The target is Homeobox domain-containing protein 10 from Vairimorpha necatrix.

Target sequence: MGMKYSKNEDEKYVEALFGLLRMRRDKKVYPKKLYFTRMQLFVLKKIFRLSVYPSKDLKNDIASILNLSTCSIDDWFVNERKLSLRPSTTNKLYAVVTPRKLLQIYNDALYIYLQ

Starting binder sequence: MSLLEFSLNVLEEALEIVEDKIYELENTDDPEEKKEIIEEIIEDLETIYENAKEIIKFFEKQAQ

All structures and effects described here are computed predictions; none has been measured.

For the first design, F6L with F58Y, the model expects binding to fall, so the starting binder remains the parent, the best design so far on which changes are made. The binder's Phe6 lies against target Leu17, Ile65, Tyr106 and Leu110, whereas the smaller leucine reaches only Leu17 and Asn107. Tyr58 adds a hydrogen bond to target Asp10, which may be poor compensation for the lost hydrophobic packing.

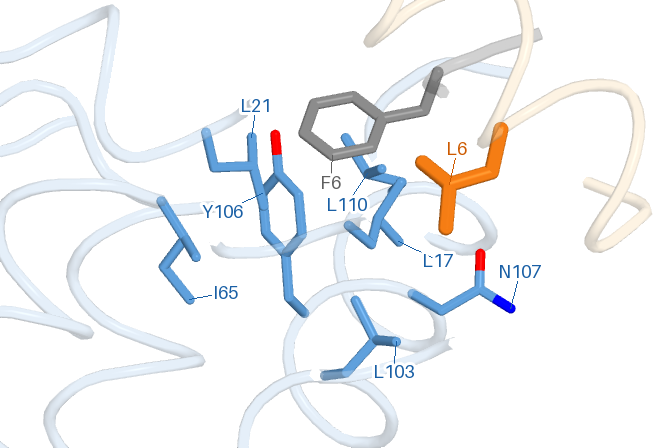
F6L beside target Leu17, Tyr106 and Leu110, with the old side chain gray, the new one orange and target residues blue. In every panel, a dashed line is a polar contact in that particular model; some don't hold up in repeat predictions, and the text doesn't count them.

With M1K and F58L, the binder is expected to bind far less tightly. In the parent, Met1 rests on target Leu110 and Leu114, and Phe58 on target Asp10 and Tyr13. Either patch may suffer, but the variant cannot be placed reliably enough to tell.

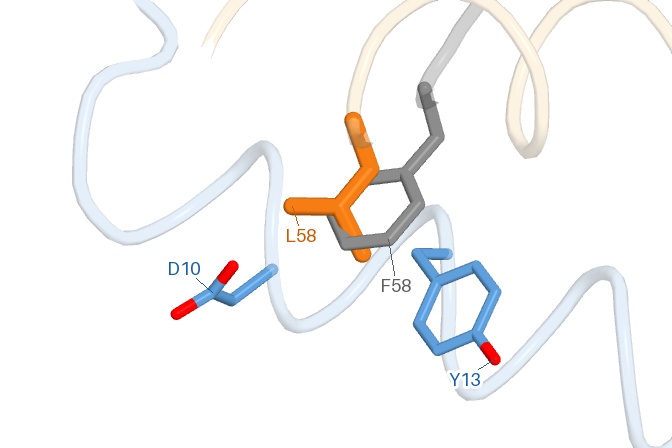
F58L beside target Asp10 and Tyr13.

Relative to the parent, L3K with F58I is predicted to bind much worse, again without a dependable pose. Leu3, in the binder's first helix, normally contacts target Tyr13 and Leu103. Adding charge there while removing the ring at binder position 58 plausibly disturbs the packing around target Tyr13.

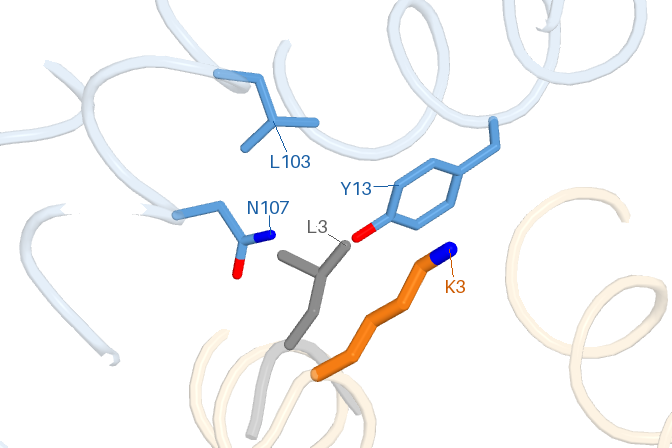
L3K, overlaid on the parent's pose, near target Tyr13, Leu103 and Asn107.

For E13S with T47M, the model expects binding to rise, and this design becomes the parent. Ser13 still touches target Arg24, although the glutamate's salt bridge is gone. In the binder's second helix, Met47 settles against target Met23, which threonine only grazed. The added nonpolar contact may help, but this design cannot separate the two changes.

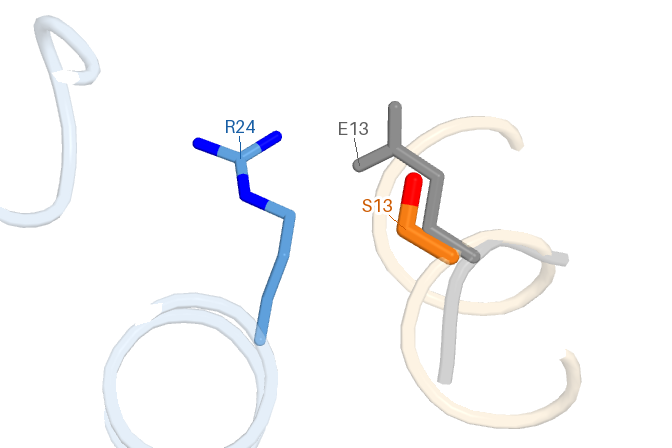
E13S beside target Arg24.

With S7A and K21L, the binder is expected to bind much less tightly, and its placement becomes uncertain. Alanine lacks the hydroxyl through which Ser7 hydrogen-bonds to target Tyr13. Since removing Lys21 should relieve repulsion from target Lys27, the missing hydroxyl is the likelier cause.

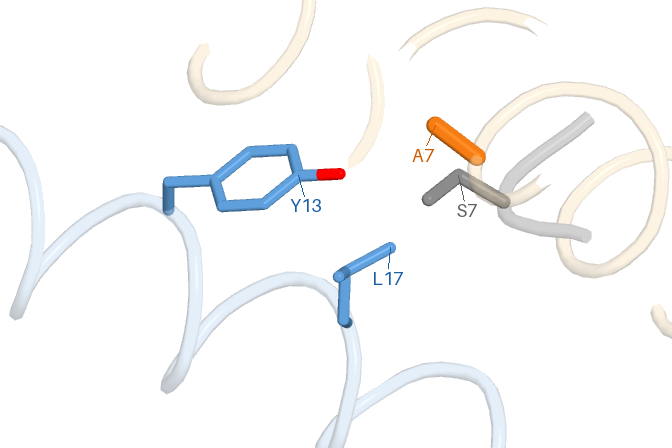
S7A beside target Tyr13 and Leu17.

Compared with the parent, M1I with S13A is predicted to bind far worse. Ile1 still touches target Leu114, but loses the backbone hydrogen bond to it and the packing against target Leu110. Ala13 stays against target Arg24, so the contacts point tentatively to the binder's N-terminus.

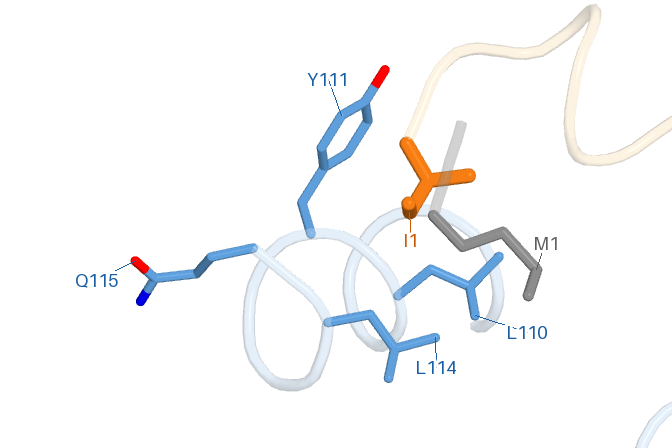
M1I near target Leu110, Tyr111 and Leu114.

For K21M with F58H, the model expects binding to hold roughly level, and the parent is retained. His58 keeps a ring against target Tyr13 while losing contact with target Asp10. Met21 makes no lasting contact, but with the lysine gone, binder Glu40 forms a salt bridge with target Lys27. The changes may each be neutral or may offset one another.

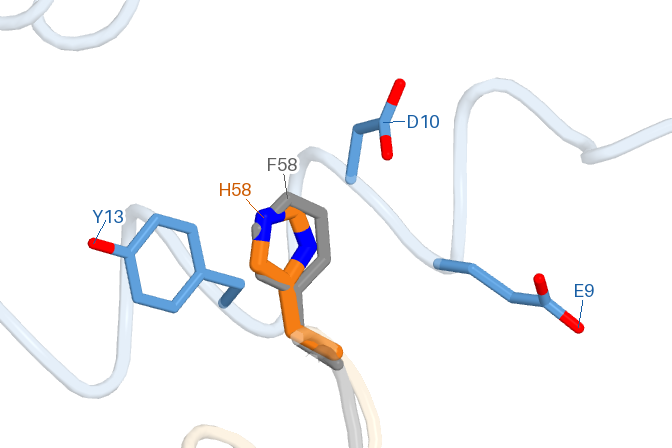
F58H beside target Glu9, Asp10 and Tyr13.

With S7A and F58Y, binding is expected to be far weaker, and no reliable complex emerges. Both changes alter residues that meet target Tyr13. S7A has now fared badly with different partners, which suggests that the serine's hydrogen bond matters.

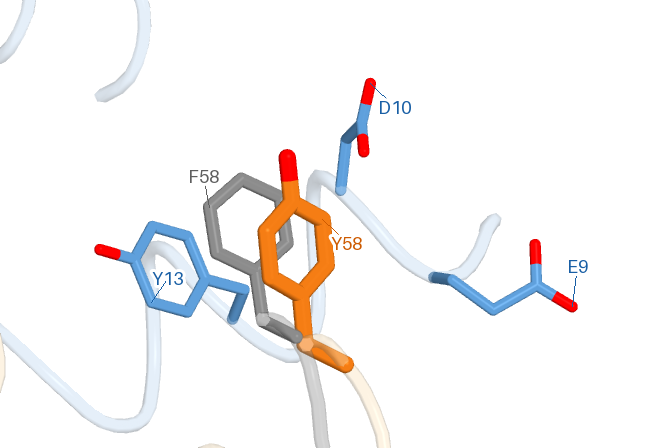
F58Y beside target Glu9, Asp10 and Tyr13.

Relative to the parent, N9Y with K21L is predicted to bind better, and both changes join E13S and T47M in a new parent. Asn9 had no stable partner, whereas Tyr9 reaches target Leu110 and Leu114, a nonpolar surface suited to its ring. Leu21 makes no persistent contact but removes a positive charge near target Lys27. Either effect could contribute.

Nearby binder residues also rearrange. Phe6 gains target Leu103 and Asn107, Met1 shifts its backbone hydrogen bond from target Leu114 to Asn107, and Leu3 eases away from target Tyr13.

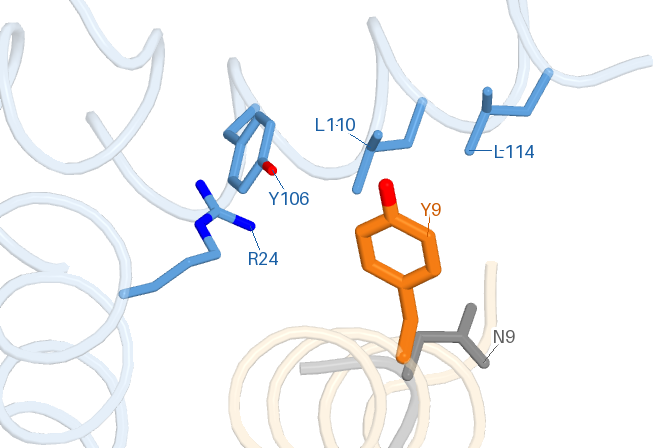
N9Y near target Tyr106, Leu110 and Leu114, with the old binder overlaid on the new pose.

For L3E with F58Y, the model expects binding to fall sharply and finds no trustworthy pose. In the parent, Phe58 lies against target Tyr13, while Leu3 only brushes target Tyr13 and Arg100. Such light contact hardly explains the loss, although a carboxylate may be costly beside this largely nonpolar surface.

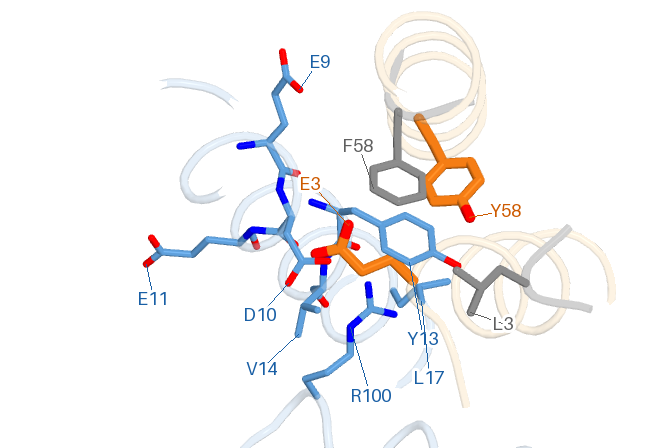
L3E and F58Y, overlaid on the parent's pose, near target Asp10, Tyr13 and Arg100.

With F6I and F59Y, the binder is expected to bind far less tightly. Ile6 retains target Tyr106, Asn107 and Leu110 but no longer reaches Leu17 or Leu103. Tyr59 exchanges packing against target Tyr13 for a hydrogen bond to it. Both changes surrender nonpolar contact, a plausible source of the loss.

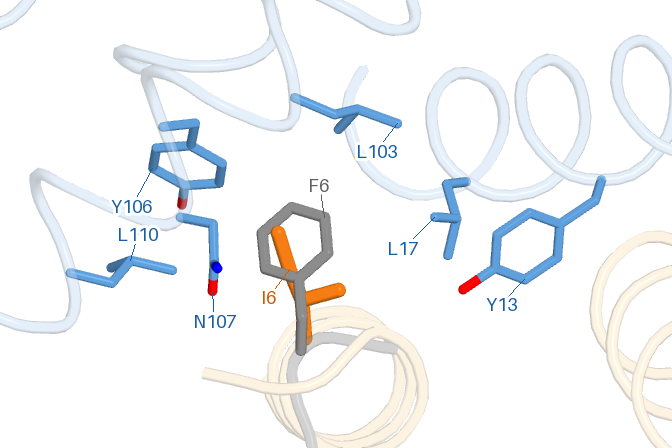
F6I among target Leu17, Leu103, Tyr106 and Leu110.

Relative to the parent, I38V with M47T is predicted to bind about the same, and neither change is kept. Binder position 38 has no stable target contact with either side chain, and Thr47 now meets target Met23 as methionine did. Methionine thus seems dispensable, hinting that E13S mattered more in the earlier pair.

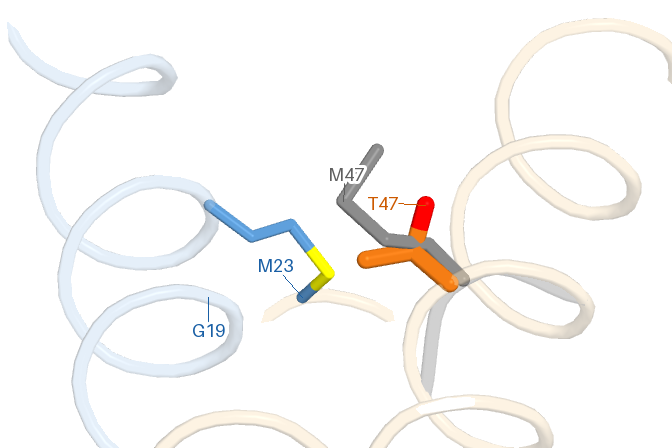
M47T beside target Gly19 and Met23.

For Y9N with S13E, both returns to starting residues, the model expects binding to fall. Asn9 loses the tyrosine's hold on target Leu110 and Leu114, and binder Phe6 gives up target Leu103 and Asn107. Glu13 replaces the parent's hydrogen bond to target Arg24 with a salt bridge, so restoring a charge pair does not by itself ensure a better design.

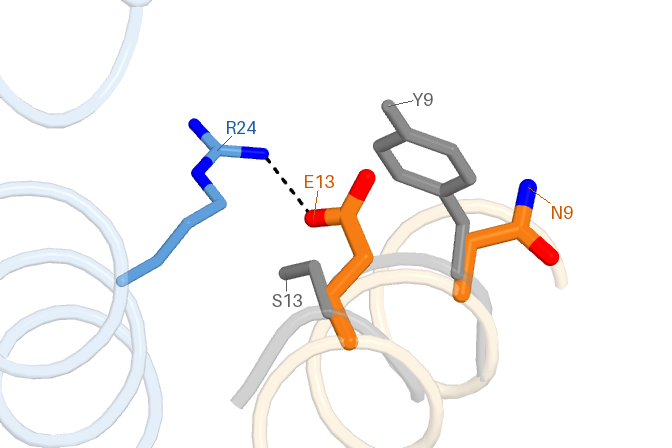
Y9N and S13E with target Arg24, the old binder overlaid on the new pose.

With Y9L and F58L, the binder is expected to bind much less tightly. Leu9 fails to keep contact with target Leu110 and Leu114, suggesting that this position needs reach or a ring as well as hydrophobicity. Leu58 still touches target Tyr13 and gains packing and a backbone hydrogen bond with target Tyr5, without rescuing the design.

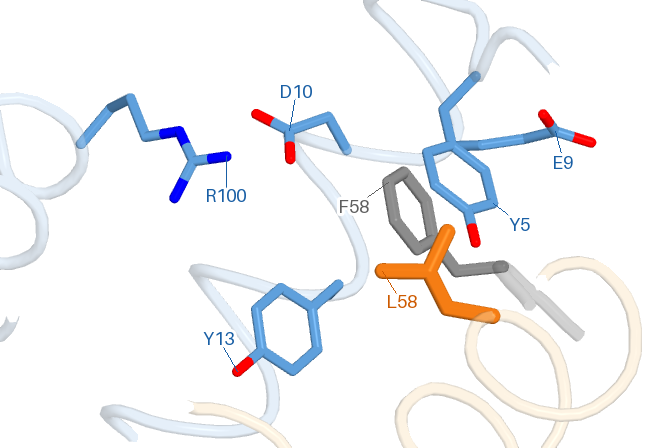
F58L near target Tyr5, Asp10 and Tyr13.

Against the current parent, S7A with F58Y is again predicted to bind far worse. This time a pose is available, in which Ala7 only skims target Tyr13 and Leu17, without the serine's hydrogen bond. Binder Ser13 also loses its bond to target Arg24. The hydrogen bond that Tyr58 gains with target Asp10 appears to be no substitute.

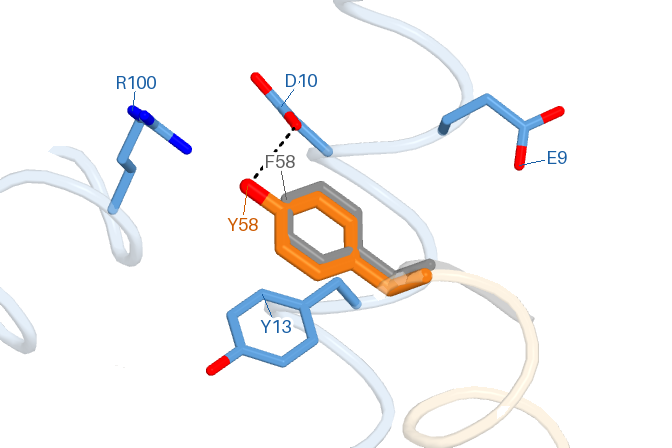
F58Y near target Asp10, Tyr13 and Arg100.

For I17L with D44N, the model expects binding to drop steeply. Both positions keep contact with target Met23, but Leu17 no longer reaches target Lys27, and neutral Asn44 loses the aspartate's salt bridge to that lysine. Binder Ser13 again loses its hydrogen bond to target Arg24. These conservative changes may be costly because both withdraw from the same lysine.

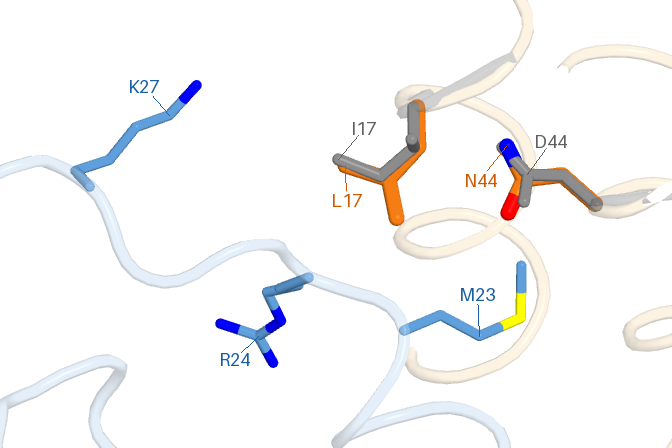
I17L and D44N beside target Met23, Arg24 and Lys27.

With L3D and F58Y, binding is expected to be far weaker, and the binder's position is unresolved. As with glutamate, an acid replaces the leucine at the edge of target Tyr13 and Arg100. Charge seems unwelcome at binder position 3, though every such design also changes Phe58.

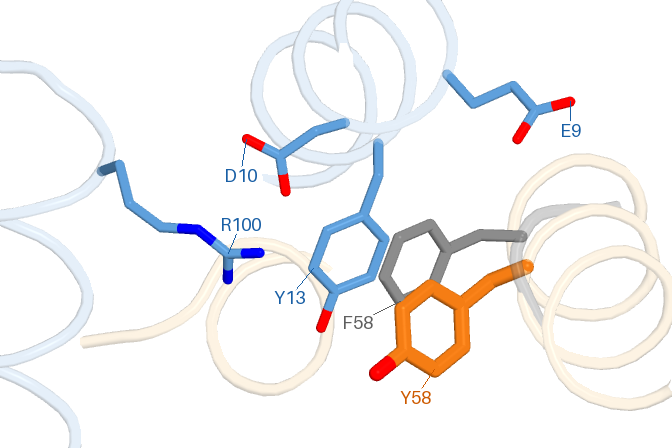
F58Y, overlaid on the parent's pose, near target Asp10, Tyr13 and Arg100.

Relative to the parent, A14V with D44N is predicted to bind much worse. Ala14 touches target Leu20, and the bulkier valine adds target Met23 and Arg24. However, Asn44 again forfeits the salt bridge to target Lys27, and binder Met1 loses target Asn107 and Leu110. The missing charge may be responsible, or valine may wedge the helix out of place.

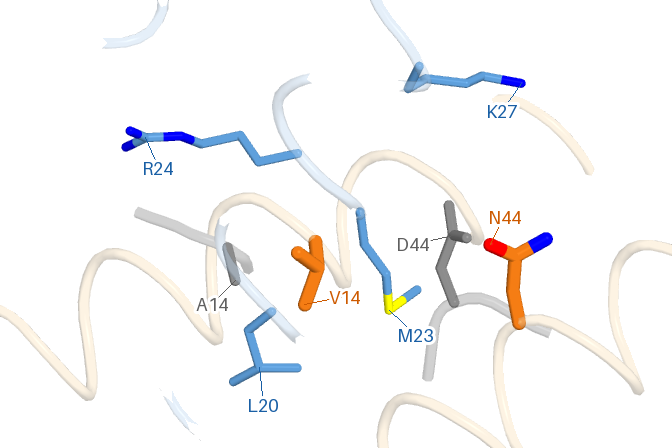
A14V and D44N near target Leu20, Met23, Arg24 and Lys27.

The best design overall carries N9Y, E13S, K21L and T47M. Its interface is confidently modelled, and it is predicted to bind far better than the starting binder.

Final binder sequence: MSLLEFSLYVLESALEIVEDLIYELENTDDPEEKKEIIEEIIEDLEMIYENAKEIIKFFEKQAQ

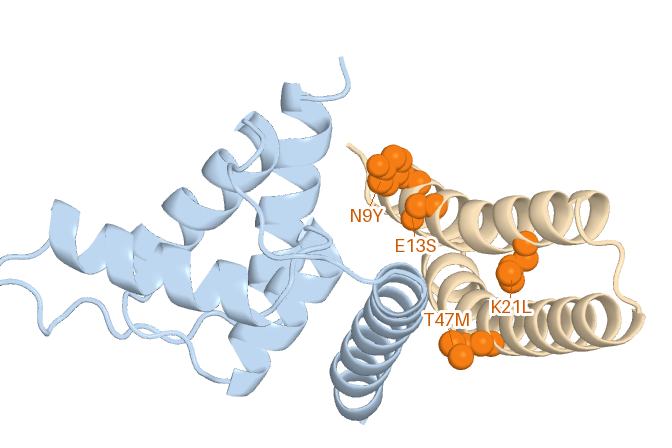
The final complex, with the target pale blue, the binder pale orange and side chains that differ from the start as orange spheres.

The predictions favor a binder whose first helix covers the target's hydrophobic surface with well-fitted side chains. Phe6 spans target Leu17, Leu103, Tyr106 and Leu110, Tyr9 extends the cover to target Leu114, and Val10 meets target Leu17, Leu20 and Leu21. Small Ala14 sits against target Leu20, and Ile17 lies along target Met23, Arg24 and Lys27. Around target Tyr13, the favored arrangement is a hydrogen bond from binder Ser7 and rings at binder positions 58 and 59, with histidine apparently tolerated at 58.

Near target Lys27, the predictions favor acidic binder residues at 40 and 44 and an uncharged one at 21. Serine suffices at binder position 13, opposite target Arg24, and position 47 accepts methionine or threonine. The predictions disfavor designs that replace the binder's Met1, put charge at 3, remove the hydroxyl at 7, use aliphatic residues at 6, 9 or 58, put tyrosine at 58 or 59, or neutralize Asp44. Because the changes come in pairs, each preference remains an inference, firmest where it recurs with different partners.